Nanobody designs against the sulfur reduction protein DsrE

The surface of DsrE covered by the starting nanobody took in the end of a helix, the turn and strand after it, and a neighbouring loop. It presented small alanines, backbone carbonyls, two lysines, a glutamate and a tryptophan.

Target sequence: MSDLKLVLHVSEADRWHAALGNLVNLTALDDVPDVRVVANGSAVYVLQGEHDQLSHMAKAAAKGVVFQVCQNSLKAHDIPEKALPEWAATVPNGVLALAEAQQGGFAYIKP

Starting nanobody: QVQLVESGGGLVQAGGSLRLSCAASGSISSNFWMGWYRQAPGKQRDFLAVIFPAGSVVYADSVKGRFTISRDNAKNTAYLQMNSLKVEDTAVYYCAARVITPEGEMYWGQGTQVTVSS

Co-folded model of the target and the binder:
Amino acid sequence: MSDLKLVLHVSEADRWHAALGNLVNLTALDDVPDVRVVANGSAVYVLQGEHDQLSHMAKAAAKGVVFQVCQNSLKAHDIPEKALPEWAATVPNGVLALAEAQQGGFAYIKP
Amino acid sequence: QVQLVESGGGLVQAGGSLRLSCAASGSISSNFWMGWYRQAPGKQRDFLAVIFPAGSVVYADSVKGRFTISRDNAKNTAYLQMNSLKVEDTAVYYCAARVITPEGEMYWGQGTQVTVSS
């Protein structure tokens, strides 16, 4: 059970509601799987400022969920990396991060 | 290897206050978050609060307004101020830390008992 690894791919801003529902359920399990979230495309717009969805993401991060944000998407949308919350890490290319996670045994989930 | 040592637990009457401390040592970079969790007998370990290096904080809804987390970066120490304690706050309180990396592992202290009597 603890050997499960999941990578959630959020590529559109309006899919965070579904992704967060998944994260709440996954982090409530007795044996929480290794969970990563890769955000690219328009999903990166949500990862700045202060709002309820960010608060829920921060709680997931506090429970061990790893957030990876595509640098190319940030650049394409003119978002500086400093605008990201402290709990998020950047990766150079979100698509490559997804491929590497899957090669490492992460199951791909598109919420 | 990261070591976390909790202190400040004990017996307190309902309505009282207690301050927990957690000192981190070992091979930790400066970029890590620290947090507090608790586990009551027969229950799962529950998230309480996390503080990040620049001071951002996250609280569980159940303790927001009653508990305050803070940190002293120079000492790699986090504090949990617990006010308005209730009997249901009785638990072993654990400190946790995690380096902010894609593969960051969570490290845990041995725990400190907090007992709230009515």

All structures were computed, and every shift in binding reflects a model's assessment of the interface rather than a measurement. Numbering runs sequentially along each chain and follows no antibody scheme. Changed residues belong to the binder, and their contact partners belong to the target. Each design was built on and compared with the baseline, the best design up to that point.

1. Trp33 in CDR1 was changed to Phe, Val58 in CDR2 to Trp, and in CDR3 Arg98 to Leu and Pro102 to Ser. Val58 had packed against target Ala58 and Lys59, and Arg98 had hydrogen-bonded to the Gly64 backbone. Trp33 had grazed Ala61 and Ala62, and Pro102 had grazed Arg36, Val66 and Gln68. What followed was a large impairment of predicted binding. The complex could not be modelled with confidence, and no single change could be blamed.

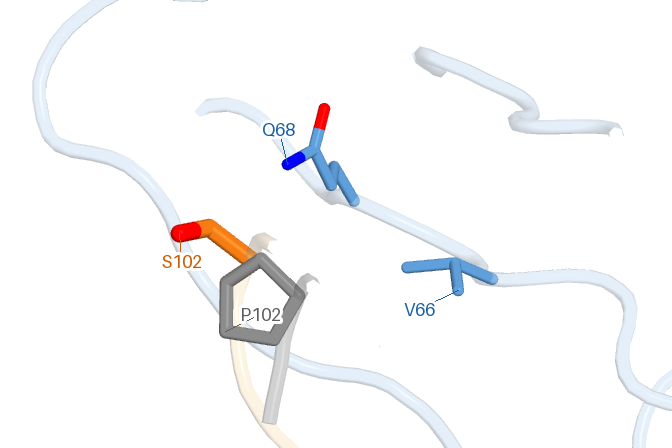
Pro102 to Ser beside target Val66 and Gln68, with the old side chain gray, the new one orange and target residues blue. These views use one predicted model apiece and draw its polar contacts as dashes; some don't hold up in repeat predictions, and the text doesn't count them.

2. Phe52 in CDR2 was changed to Leu, and Ile100 in CDR3 to Phe. Phe52 had rested on Glu86 and Trp87, which Ile100 only brushed. With these changes, recognition of the target was predicted to deteriorate sharply. No reliable binding arrangement emerged. Leucine may have covered the loop less well than a flat ring, or the new phenylalanine may have crowded it.

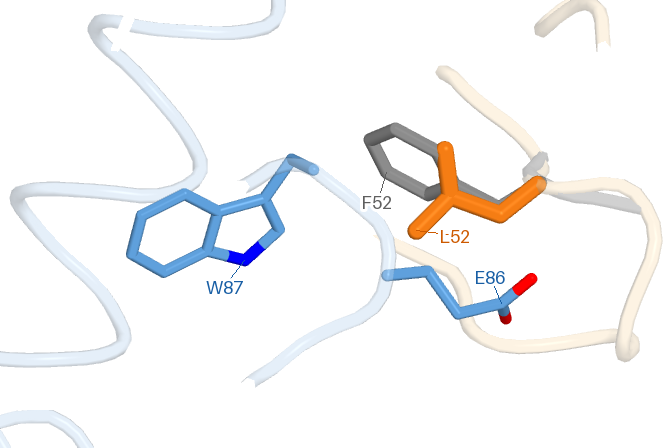
Phe52 to Leu near target Glu86 and Trp87, with the variant overlaid on the baseline.

3. Arg98, which had packed on Gly64 and bonded to its backbone, was changed to Gly. This had essentially no effect on predicted binding, and the baseline stayed. Gly98 made no lasting contact and binder Val58 left target Ala58, but the binder's Trp33, Phe47 and Phe52 gained packing on Ala61, Lys59 and Ala58, respectively. The arginine appeared dispensable, perhaps because these contacts compensated.

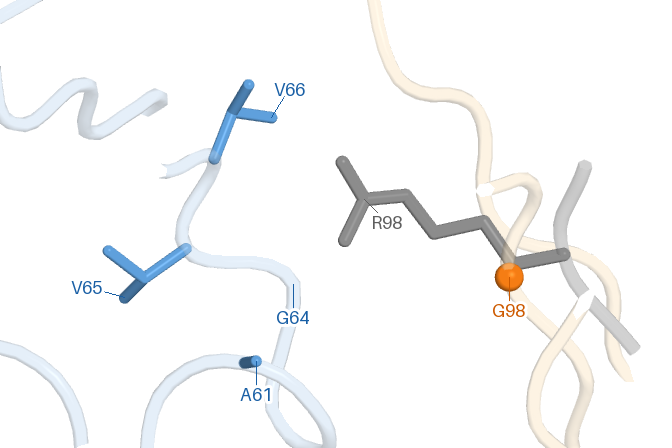
Arg98 to Gly beside target Ala61, Gly64, Val65 and Val66.

4. Arg98 was changed to Ile, and Met106, also in CDR3, to Ile. The arginine had bonded to Gly64, while the methionine had no stable partner. The computed result was a severe impairment, with no dependable placement of the binder. Since glycine had been tolerated at 98, the lost bond was an unlikely explanation. A branched, nonpolar side chain may have fitted poorly at either position.

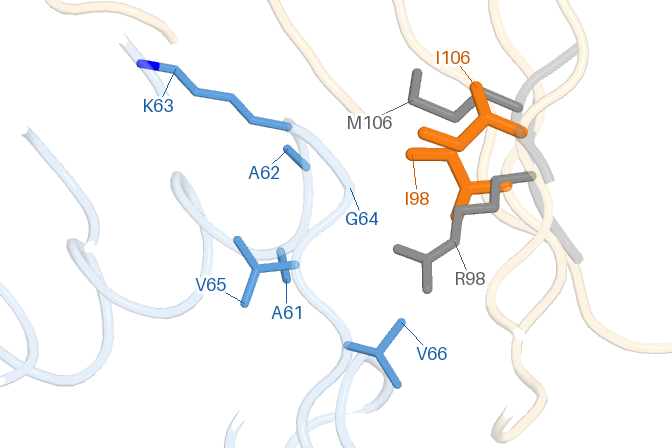
Arg98 to Ile and Met106 to Ile near target Ala61 through Val66.

5. Trp33 was changed to Gln, Phe52 to Trp, Pro53 to Lys and Val99 to Glu. Trp33 had skimmed Ala61 and Ala62, Phe52 had packed on Glu86 and Trp87, Pro53 had just reached Glu86, and Val99 had no steady contact. Recognition was predicted to improve greatly, and this design became the baseline. Gln33 hydrogen-bonded to the Ala61 backbone, the Lys53 backbone bonded to Glu86, and Glu99 remained unengaged. Trp52 covered Ala61 and Ala62 as well as Glu86 and Trp87. The larger ring bridging helix and loop plausibly helped, as did the new bonds, but their shares could not be separated.

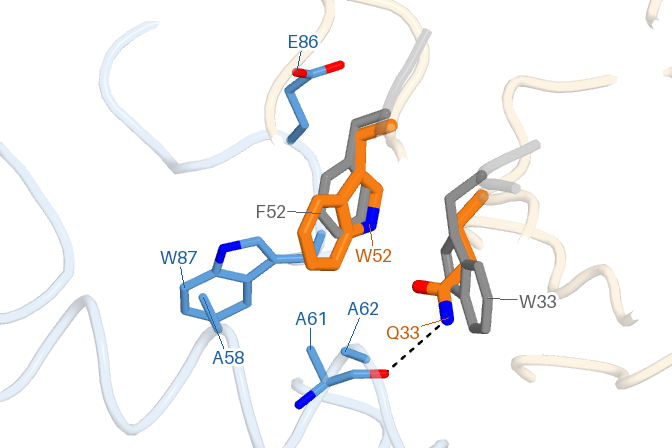
Phe52 to Trp and Trp33 to Gln among target Ala58, Ala61, Ala62, Glu86 and Trp87.

6. Lys53 was changed to Ser, and Val58 to Pro. Lys53 had bonded to Glu86 through its backbone, and Val58 had lain against target Ala58, Lys59 and Ala62. The pair strongly impaired modelled binding and left the binder's position uncertain. Proline lacks a backbone NH and may have distorted the strand carrying it, although serine could also have contributed.

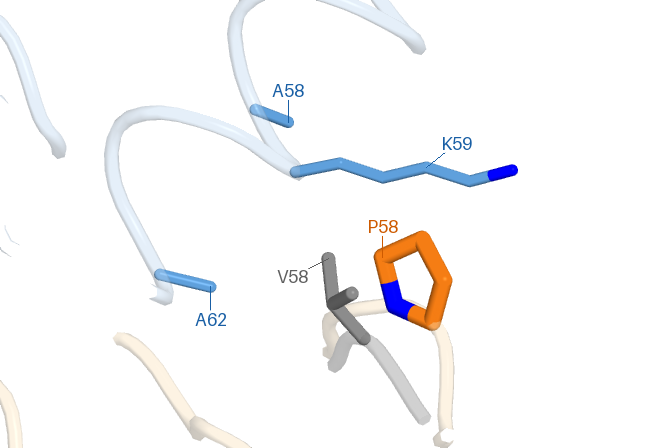
Val58 to Pro near target Ala58, Lys59 and Ala62, with the variant overlaid on the baseline.

7. Gln33 was changed back to Trp, and Lys53 to Arg. They had hydrogen-bonded to Ala61 and Glu86, respectively. A large predicted loss of binding followed. Trp33 merely brushed Ala61 and Ala62, and Arg53 scarcely reached Glu86. Losing the two bonds was a likely cause, and keeping a positive charge at 53 was not enough to prevent the loss.

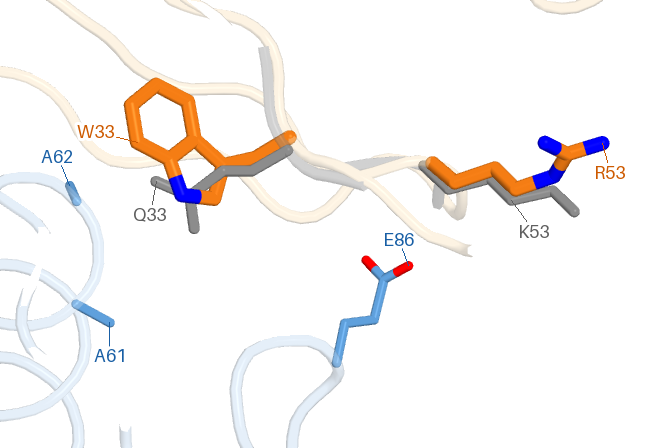
Gln33 to Trp and Lys53 to Arg beside target Ala61, Ala62 and Glu86.

8. Ala54 in CDR2 was changed to Ser. The alanine had packed against Glu86 and bonded to it through its backbone. Recognition was expected to improve markedly, and the design became the baseline. Ser54 kept the backbone bond and added one from its hydroxyl, a small donor well suited to an acidic partner. This apparently outweighed losses elsewhere: the bonds from binder Tyr37 to Ala62 and binder Ser56 to Glu86, and the packing of binder Val58 on target Ala58.

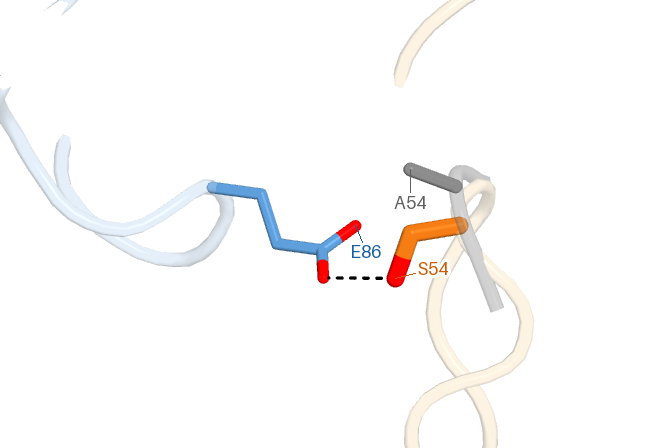
Ala54 to Ser beside target Glu86.

9. Ile100, which now packed on Trp87, was changed to Gln. This greatly weakened predicted binding. Gln100 only grazed Glu86 and Trp87. Although binder Arg98 gained packing on Gly64, binder Gln33 lost its bond to Ala61, and binder Pro102 lost its bond to Gln68 and its packing on Val91. The nonpolar contact with the tryptophan seemed to steady a wider part of the interface.

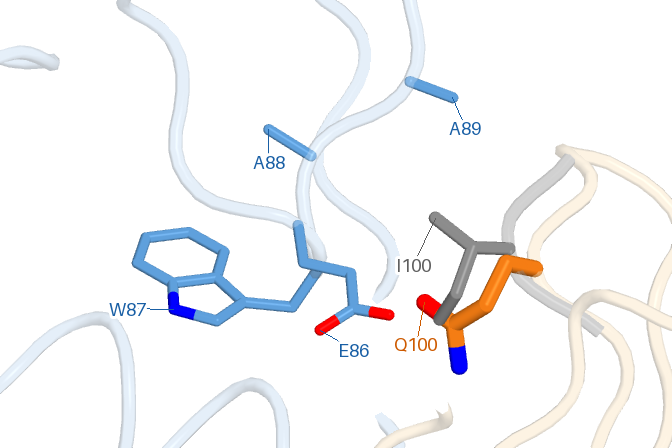
Ile100 to Gln near target Glu86, Trp87, Ala88 and Ala89.

10. Arg98, by then resting on Val66, was changed to Trp. The predicted consequence was a major impairment. No trustworthy complex was obtained, possibly because a broad, rigid ring could not fit where a flexible chain had lain.

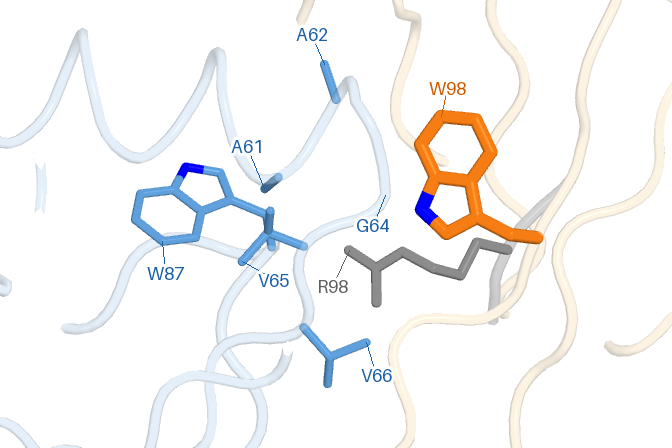
Arg98 to Trp near target Ala61, Gly64, Val66 and Trp87.

11. Arg98, with the same Val66 contact, was changed to Lys. Recognition was predicted to continue about unaltered, so the baseline was kept. Lys98 bonded to the backbones of Ala61 and Val65 and packed on Gly64. Binder Gln33 gained a bond to the Ala62 backbone, and binder Ser56 one to Glu86. The contacts did not explain why these additions brought no gain.

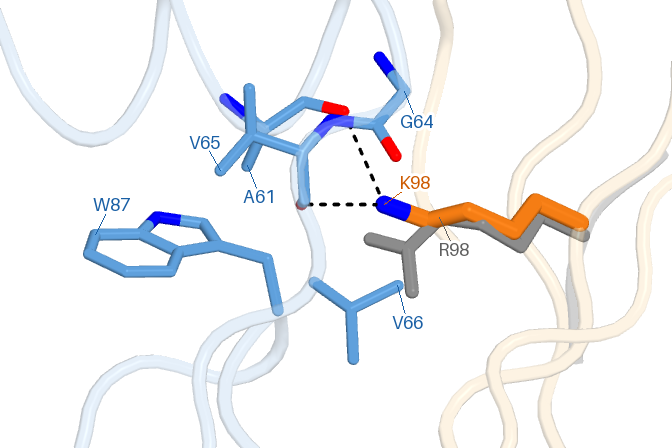
Arg98 to Lys near target Ala61, Gly64, Val65 and Val66.

12. Pro102 was changed to Arg. The proline had packed on Gln68, Ala89 and Val91 and bonded to Gln68 through its backbone. The change had no appreciable effect on computed binding and was not carried forward. Arg102 retained the backbone bond and the Val91 contact and formed a salt bridge with target Glu100, which may have offset the reduced packing.

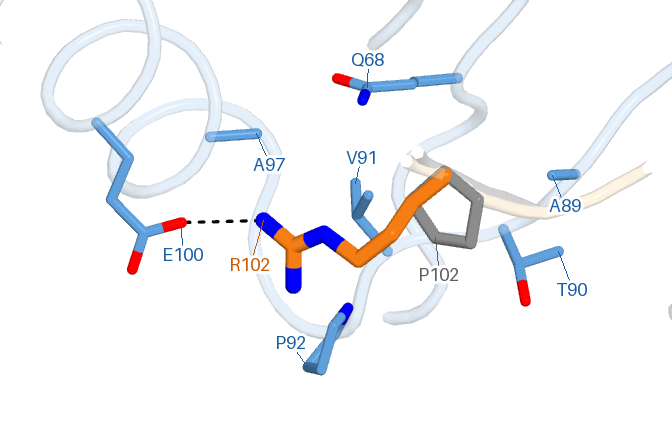
Pro102 to Arg near target Gln68, Ala89, Val91 and Glu100.

13. Val50 in CDR2 was changed to Ile, Arg98 to Ser, Ile100 to Ala and Pro102 to Ile. The old residues had packed on Ala62, Val66, Trp87 and the patch around Gln68, respectively. What followed was a steep fall in predicted binding. The nanobody was modelled in a different position, with Ser98 on His17, Ile102 on Val24 and Asn25, Ile50 grazing Val46 and Ala100 grazing His56. Altering so many supports together probably cost it the original site.

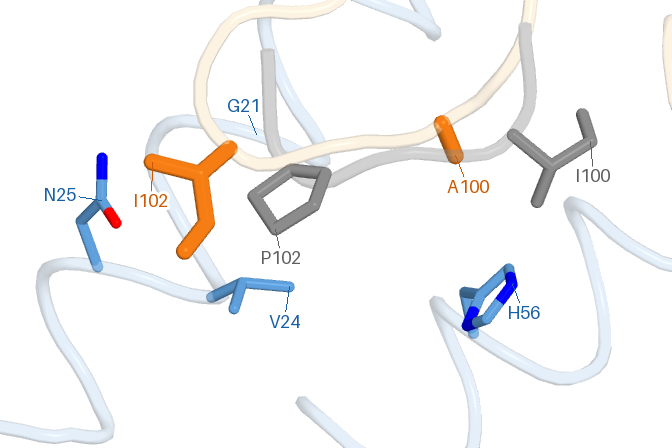
Pro102 to Ile and Ile100 to Ala near target Gly21, Val24, Asn25 and His56, with the baseline overlaid on the variant.

14. Ser56 in CDR2 was changed to Thr, and Gly104 in CDR3 to Ala. They had lightly touched Glu86 and Val66, respectively. Recognition was predicted to deteriorate substantially. Thr56 still only brushed Glu86, and Ala104 packed on Val66, so the contacts offered no clear explanation. Either added methyl group might have restricted its loop's shape.

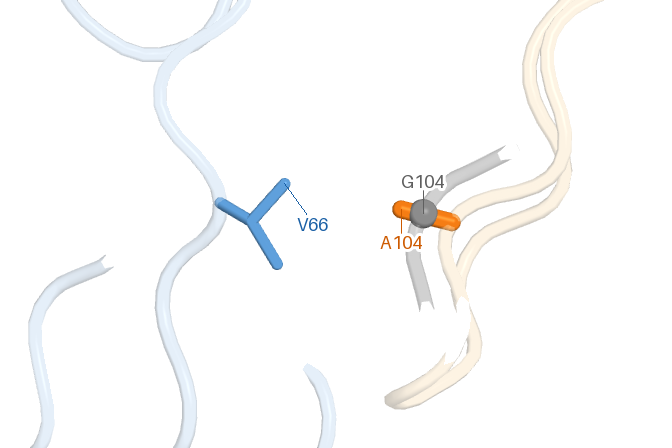
Gly104 to Ala beside target Val66.

15. Arg98 was changed to Gln, and Met106 to Arg. Arg98 had packed on Val66, and Met106 had no persistent contact. Together the changes improved predicted binding, and the design became the baseline. Gln98 packed on Gly64 and bonded to its backbone, while Arg106 just reached Lys63 and Gly64. A neutral amide may have suited this turn, but neither change was tested alone.

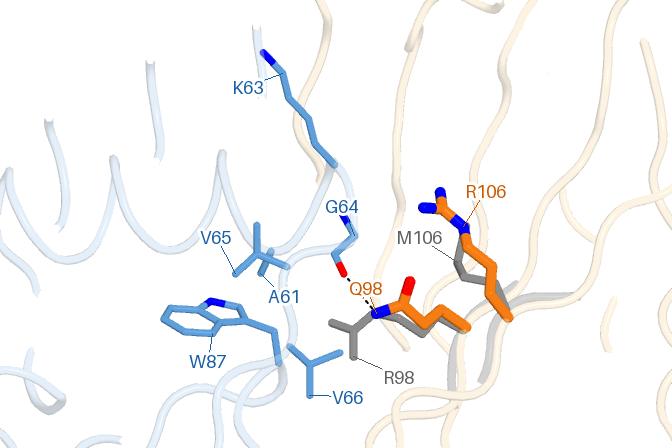
Arg98 to Gln and Met106 to Arg near target Lys63, Gly64 and Val66.

16. Ser54 was changed to Asp, and Ile100 to Arg. Ser54 had bonded to Glu86 through both backbone and side chain, and Ile100 had packed on Trp87. The outcome was a heavy impairment of modelled binding. Asp54 placed a negative charge against Glu86. Arg100 left Trp87, bonding to the backbones of Pro85, Glu86 and Ala88 and packing on Glu86, Ala88 and Ala89. Binder Val58 and Arg106 also gained contacts, while binder Pro102 left Ala89. Charge repulsion, the lost tryptophan contact or both probably outweighed the additions.

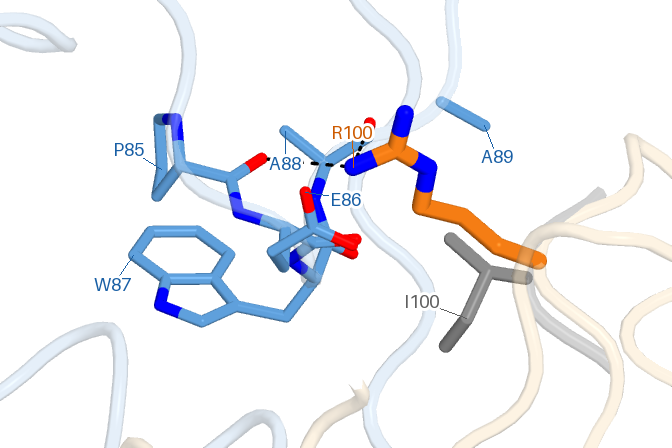
Ile100 to Arg beside target Pro85 through Ala89.

17. Pro102, which had packed on Gln68, Ala89 and Val91, was changed to Leu. Binding was predicted to weaken, and the baseline stayed. Leu102 kept the backbone bond to Gln68 but packed only on Val91. Like arginine, it gave up proline's rigidity and wider packing, but it had no salt bridge that might compensate.

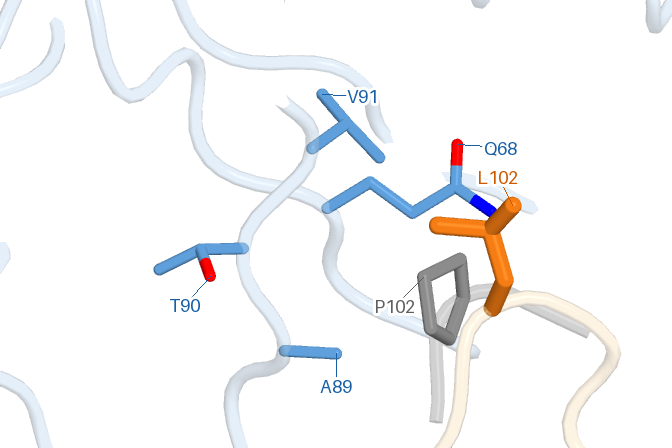
Pro102 to Leu near target Gln68, Ala89, Thr90 and Val91.

Design 15 was the best overall, with a confidently modelled interface and far better predicted binding than the start. It carried Trp33 to Gln, Phe52 to Trp, Pro53 to Lys, Ala54 to Ser, Arg98 to Gln, Val99 to Glu and Met106 to Arg.

Final nanobody: QVQLVESGGGLVQAGGSLRLSCAASGSISSNFQMGWYRQAPGKQRDFLAVIWKSGSVVYADSVKGRFTISRDNAKNTAYLQMNSLKVEDTAVYYCAAQEITPEGERYWGQGTQVTVSS

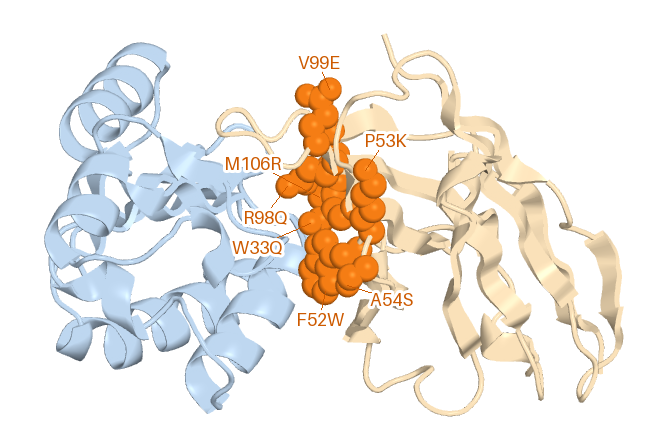
The final complex, with the target pale blue, the binder pale orange and side chains that differ from the start as orange spheres.

The predictions favored a binder that held both the target's helix end and its Glu86–Trp87 loop. Binder Trp52 spanned the two, with Phe47, Val50 and Val58 adding nonpolar cover around target Ala62 and framework Gln44 resting on target Asp30. Small hydroxyl donors suited target Glu86, especially binder Ser54, supported by Ser56. Binder Ile100 supplied a nonpolar partner for target Trp87, and Pro102 fitted against target Gln68, Ala89 and Val91, where arginine was about equal and leucine poorer. Glutamines at binder 33 and 98 met the backbone of target Ala61 and Gly64, though both arrived with other changes and 98 also tolerated glycine and lysine.

The clearest things to avoid were a large ring at binder 98 and a polar replacement for Ile100. On weaker evidence from combined changes, the predictions also disfavored an acid at 54, proline at 58, a smaller side chain at 52, and extra bulk at 56 or 104.